# Fitting a minibinder to the sheet of a HicA-like toxin

The surface this binder covers on a HicA-like toxin is a set of beta strands and their adjoining loops, where aromatic and aliphatic side chains lie among charged ones. The binder is a helical protein of 86 residues.

Target sequence: MARVKKFDLVELDKDGWFSAKVSGKFRGLVEKTGRSNYTLHLGKRDVTNFKTKKALETWLTEKWA

Starting binder: MEEVLKAVKKYPAEAALFYIALIIIRQIIKRLGKEESEEAKEIKRALKRLILYFIRYFAQYSDAPPEIKELAAELLQLLREQEEQQ

Here is the predicted structure of the unmutated complex.
Amino acid sequence: MARVKKFDLVELDKDGWFSAKVSGKFRGLVEKTGRSNYTLHLGKRDVTNFKTKKALETWLTEKWA
Amino acid sequence: MEEVLKAVKKYPAEAALFYIALIIIRQIIKRLGKEESEEAKEIKRALKRLILYFIRYFAQYSDAPPEIKELAAELLQLLREQEEQQ
């Protein structure tokens, strides 16, 4: 069976904070700051923005393939 | 206790303080997990807000190690799961 990278975006609170996980492993904190912005926090200087949840999912699963 | 000593030696002082606070919060949450009193619910709500404050601070202004951020996220998940069971 091919390796399947399972993306999970687990809601942490109502104010738009999420835990991003790939195959059960924590990969970063995500802040939803608007209708079309997901900010992935990997570190103080390692911040990446995405317009959609799908874009965030694709990027994380490709990075952790 | 050994987790606290390890954190003090491994992390910058700011991150070590945050990690120690989260360890203490974890013990409080576990001790409160089977109580449904109004006081227990208020304490859990206050702890949730404190953890969120630390997450925002460390996500934006500090280069906290990923394992500390993961612990904070896990504690928020635990609080949510306990709320659903109550």

All structures and effects on binding described here are computed predictions, not measurements. Each design is compared with the baseline, the best design so far. Swaps are always in the binder, and target residues are marked as such.

## Helices 3 and 4 against the strands

Is binding lost with Arg56 to Ile, Ala59 to Tyr and Glu70 to His?

Result: Yes, predicted binding declines. In the baseline, Arg56 and Ala59 on helix 3 rest on the target's Trp17 and His41, respectively, and Glu70 on helix 4 meets its Phe26. The new design cannot be placed reliably. Tyrosine may be too bulky for alanine's space, but no single swap can be blamed.

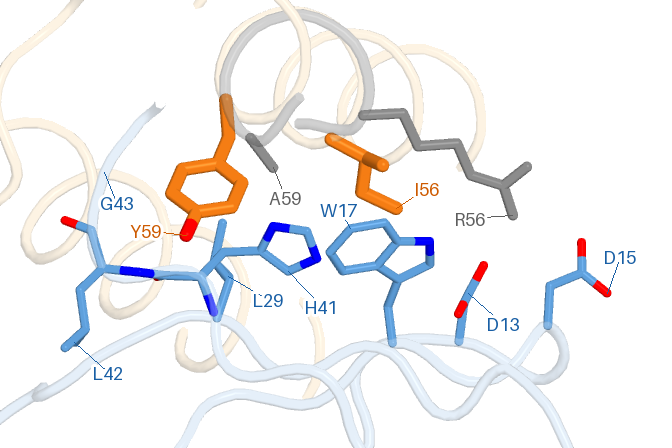
Ala59 to Tyr and Arg56 to Ile, overlaid on the earlier pose, with old side chains gray, new ones orange and target residues, including Trp17 and His41, blue. These views use one predicted model apiece and draw its polar contacts as dashes; the discussion ignores those that don't recur across predictions.

Can you tell whether Leu76 to Ile compromises binding?

Result: Predicted binding is intact, and the baseline stays. Either side chain reaches from helix 4 to the target's Leu12, so this hydrophobic contact seems to tolerate different branching. Elsewhere, Lys48 loses contact with the target's Asp13.

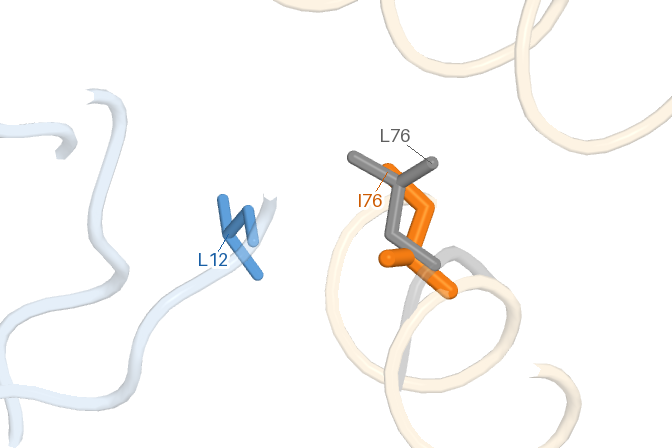
Leu76 to Ile beside the target's Leu12.

Does Lys69 to Met weaken the interaction between binder and target?

Result: No, the modelled interaction tightens, and Met69 joins the baseline. Like lysine, it lies against the target's Phe26 and Leu29 from helix 4. Methionine keeps a long, flexible chain without the charge, which probably suits these nonpolar neighbours. Ala64 also gains a backbone hydrogen bond with the target's Lys44.

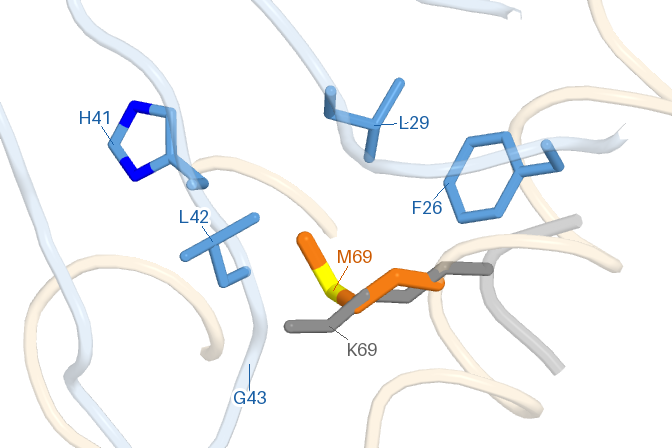
Lys69 to Met near the target's Phe26, Leu29 and His41.

Is binding lost with Pro65 to Leu, Pro66 to Gly and Arg80 to Ala?

Result: Yes, computed binding declines. The prolines, where the loop enters helix 4, only graze the target, while Arg80 forms a salt bridge with its Glu11. No dependable pose emerges after the swaps. A looser backbone or the missing charge pair could be responsible.

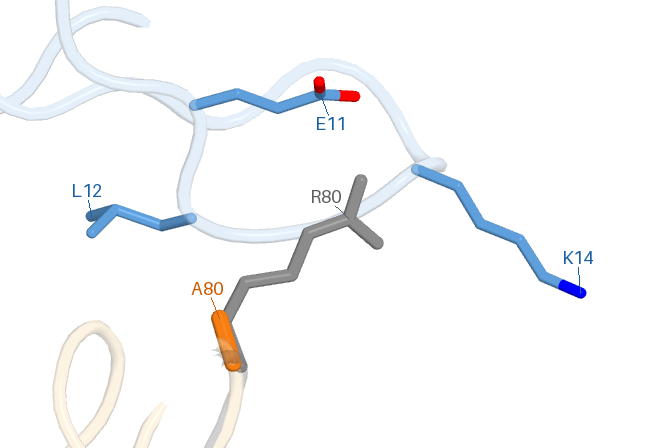
Arg80 to Ala near the target's Glu11, Leu12 and Lys14.

## The connecting loop and helix 4

Would you say Ser62 to Gly with Pro66 to Phe compromises binding?

Result: It doesn't; it strengthens predicted binding, and both swaps are kept. Ser62 only brushes the target's Arg45, whereas Gly62 hydrogen-bonds to it, backbone to backbone. Phe66 settles against the target's Phe26, Arg27 and Leu42, offering far more surface than proline. Among other shifts, Met69 trades the target's Phe26 for His41. This design alone cannot divide the credit.

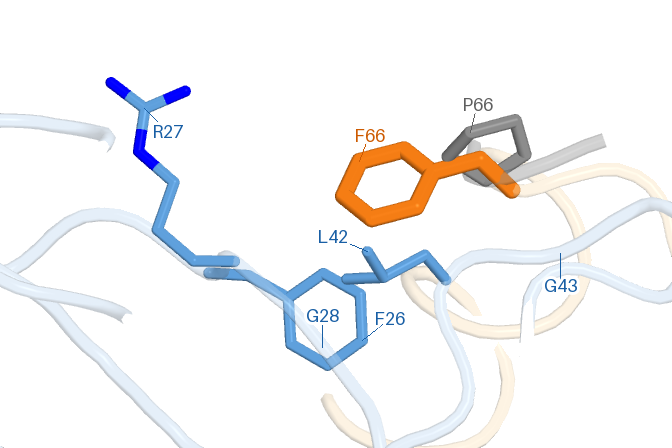
Pro66 to Phe beside the target's Phe26, Arg27 and Leu42.

Does Phe66 to Ala weaken the interaction?

Result: Yes, it weakens the modelled interaction, so Phe66 stays. Alanine hardly reaches the target's Phe26 and Leu42 and loses its Arg27, while Met69 parts from the target's His41. Since only position 66 changes, the large ring appears to supply packing that a methyl group cannot.

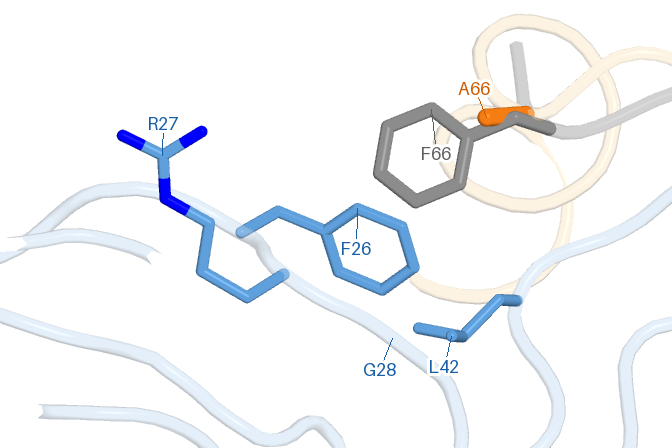
Phe66 to Ala beside the target's Phe26, Arg27 and Leu42.

Is binding lost with Gln77 to Glu?

Result: No, it is predicted to be preserved. On helix 4, Gln77 touches the target's Val10 and hydrogen-bonds to its Lys21. Glutamate keeps the first contact, makes the second a salt bridge, and adds packing with the target's Leu12 and a hydrogen bond to its Ser19. The cost of stripping water from a charge may cancel these gains. Gln77 remains.

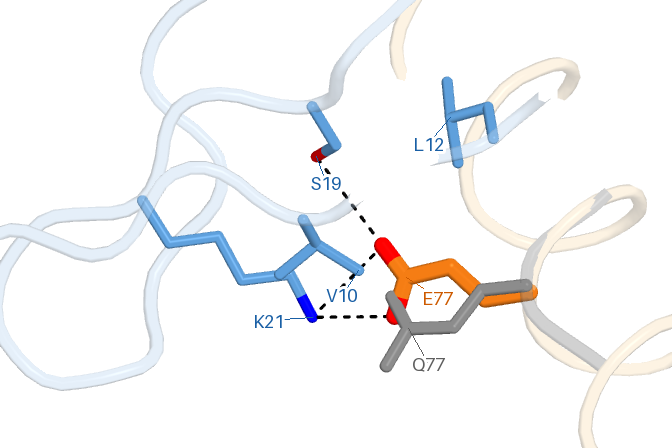
Gln77 to Glu among the target's Val10, Leu12, Ser19 and Lys21.

Can you tell whether Glu81 to Lys compromises binding?

Result: Computed binding is intact, and the baseline stands. Neither residue makes a lasting target contact from this helix 4 position, which may be why reversing the charge matters little. Gln77 loses its hydrogen bond to the target's Lys21 but picks up its Leu12.

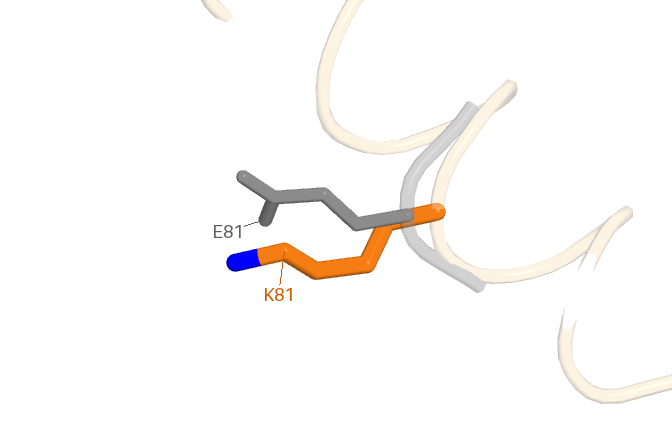
Glu81 to Lys, with no target residue near enough to draw.

Does Asp63 to Ile weaken the interaction?

Result: No, the predicted interaction is essentially unaffected, and Asp63 stays. This loop aspartate forms a salt bridge with the target's Arg45, while isoleucine merely skims its Gly43. The backbone hydrogen bonds from Gly62 and Ala64 also disappear. New packing by Met69, Ala73 and Gln77 may compensate, or these polar links may contribute little.

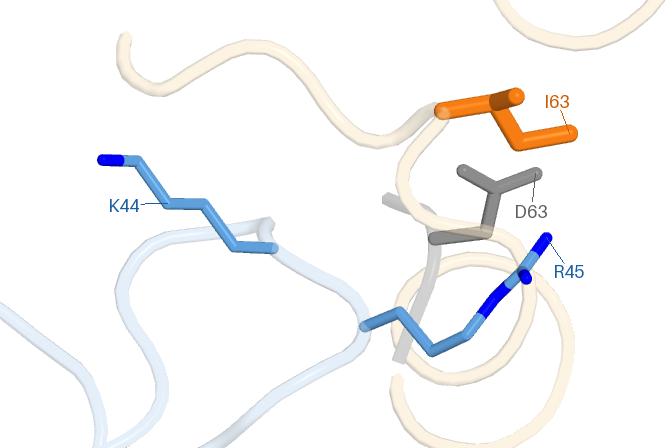
Asp63 to Ile near the target's Lys44 and Arg45.

Is binding lost with Ala64 to Leu?

Result: No, predicted binding improves, and Leu64 is carried forward. Both loop residues make the same backbone hydrogen bond with the target's Lys44. Met69 regains the target's Phe26, while Phe66 leaves its Leu42. These contacts do not clearly explain the gain.

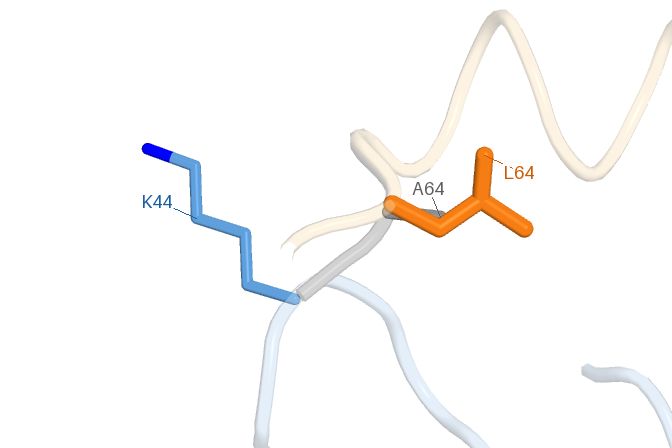
Ala64 to Leu beside the target's Lys44.

## Around the target's aromatic rings

Would you say Phe66 to Ile, Glu70 to Trp and Ala73 to Leu together compromise binding?

Result: Yes, predicted binding is severely compromised. All three baseline residues on helix 4 lie against the target's Phe26, and the new design has no trustworthy placement. Enlarging two while reshaping the third may overcrowd that ring, though their effects cannot be separated.

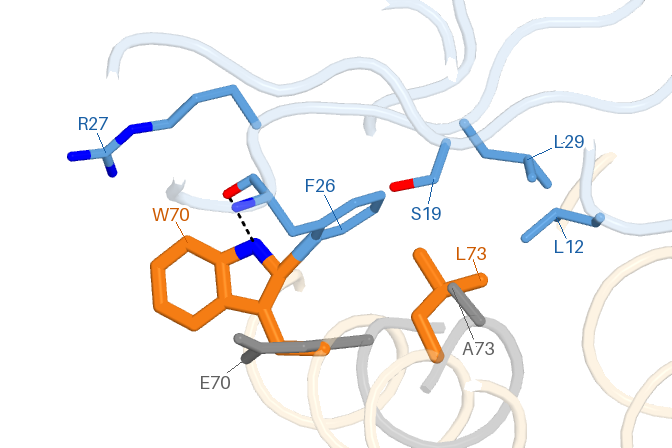
Ala73 to Leu and Glu70 to Trp near the target's Phe26, Arg27 and Leu29.

Does Ala59 to Val weaken the interaction?

Result: No, the computed interaction tightens, and Val59 enters the baseline. From helix 3, alanine only grazes the target's Trp17 and His41, whereas valine sits against that histidine. Its two extra carbons plausibly fill a small gap, one that the earlier tyrosine may overfill.

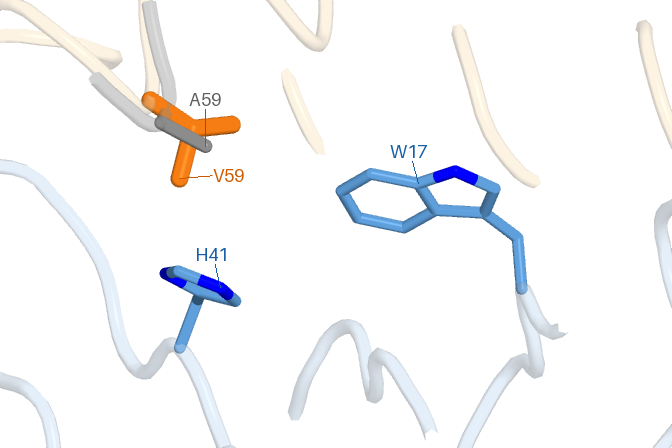
Ala59 to Val beside the target's Trp17 and His41.

## The loop's edge and outlying positions

Is binding lost with Ala15 to Pro, Tyr61 to Ala and Gly62 to Gln?

Result: No, modelled binding improves, and all three swaps are kept. Position 15 on helix 2 has no stable target contact before or after. Trimming Tyr61 on helix 3 removes a faint touch on the target's Arg45, against which Gln62 now packs. Pro65 also gains the target's Lys44, while Ile55 and Met69 lose its Leu29 and Leu42, respectively. The source of the gain is unresolved.

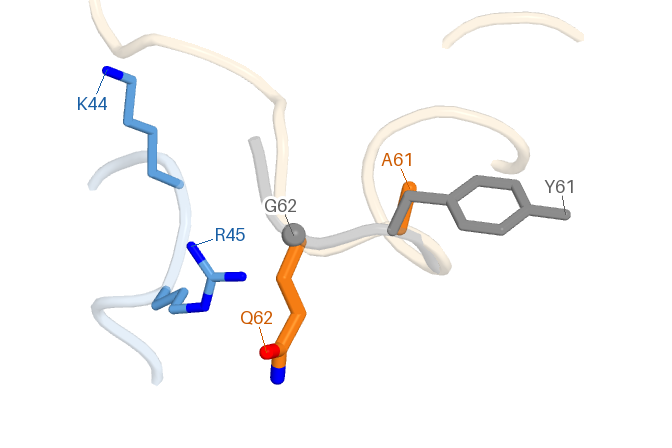
Gly62 to Gln and Tyr61 to Ala near the target's Lys44 and Arg45.

Can you tell whether Gln62 to Gly compromises binding?

Result: Predicted binding is intact, and the baseline keeps Gln62. Glycine gives up the packing on the target's Arg45, leaving only light contact there and with its Lys44. The preceding gain therefore probably does not depend on glutamine.

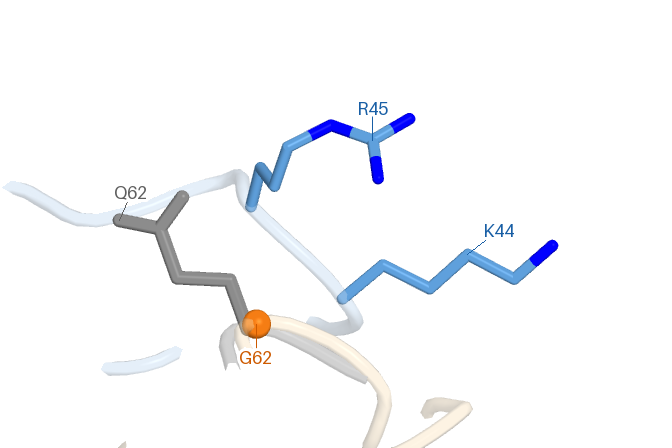
Gln62 to Gly near the target's Lys44 and Arg45.

Does Arg31 to Ala weaken the interaction?

Result: No, the modelled interaction is essentially unaffected, and Arg31 remains. Neither side chain engages the target steadily from helix 2, so removing the charge seems to cost the interface little.

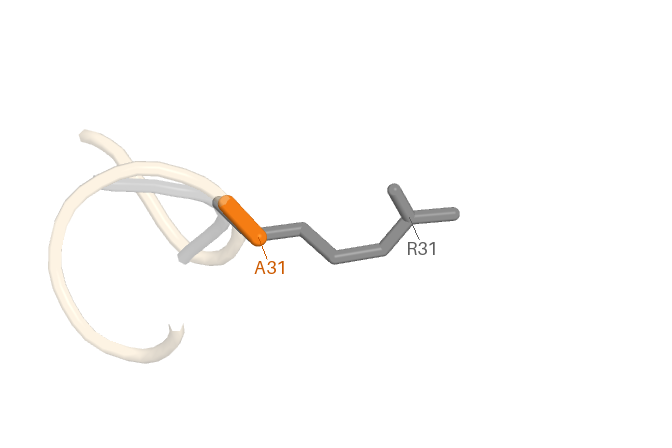
Arg31 to Ala, with no target residue within drawing range.

Is binding lost with Glu67 to Asp?

Result: No, it is expected to be preserved, and the baseline holds. The swap shortens an acidic helix 4 side chain that has no persistent target contact in either form. Arg80 slips off the target's Leu12 without evident cost.

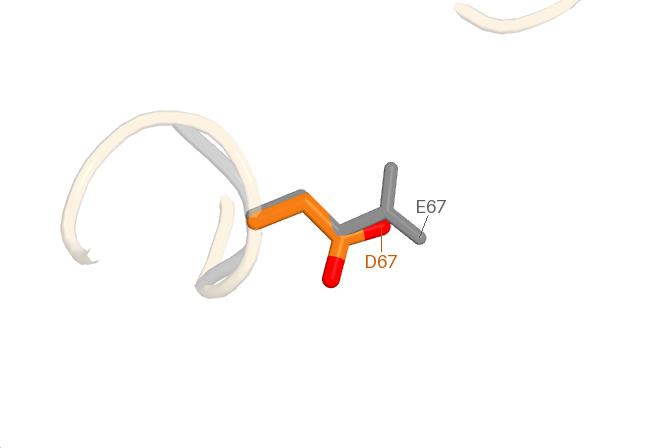
Glu67 to Asp, with no target residue close enough to show.

## The whole interface

The best design overall carries Ala15 to Pro, Ala59 to Val, Tyr61 to Ala, Ser62 to Gln, Ala64 to Leu, Pro66 to Phe and Lys69 to Met. Its predicted binding is far better than the starting binder's, and its interface is modelled with confidence.

Final binder: MEEVLKAVKKYPAEPALFYIALIIIRQIIKRLGKEESEEAKEIKRALKRLILYFIRYFVQAQDLPFEIMELAAELLQLLREQEEQQ

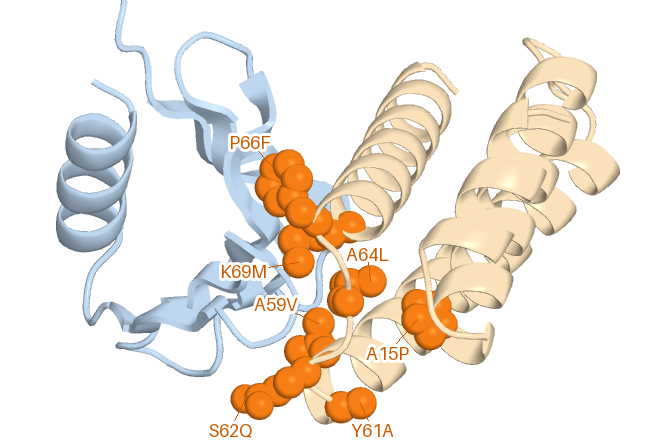
The final complex, with the target pale blue, the binder pale orange and side chains that differ from the start as orange spheres.

For this target, the predictions favor nonpolar side chains sized to their sites: a large ring at 66 against the target's Phe26 and Arg27, methionine at 69 across its Phe26, Leu29 and His41, and compact valine at 59 against its Trp17 and His41. They also prefer leucine to alanine at 64, whose backbone bonds to the target's Lys44. Leu52 and Ile55 cover the target's Trp17, and either leucine or isoleucine at 76 suits its Leu12.

Around this core, Lys48, Gln77 and Arg80 pair with the target's Asp13, Lys21 and Glu11, respectively, although a salt bridge at 77 brings no predicted advantage. The predictions argue against shrinking Phe66 to alanine. On the weaker evidence of combined swaps, they also discourage very bulky residues at 59, added bulk at 70 and 73, and removing the prolines at 65 and 66 together with Arg80.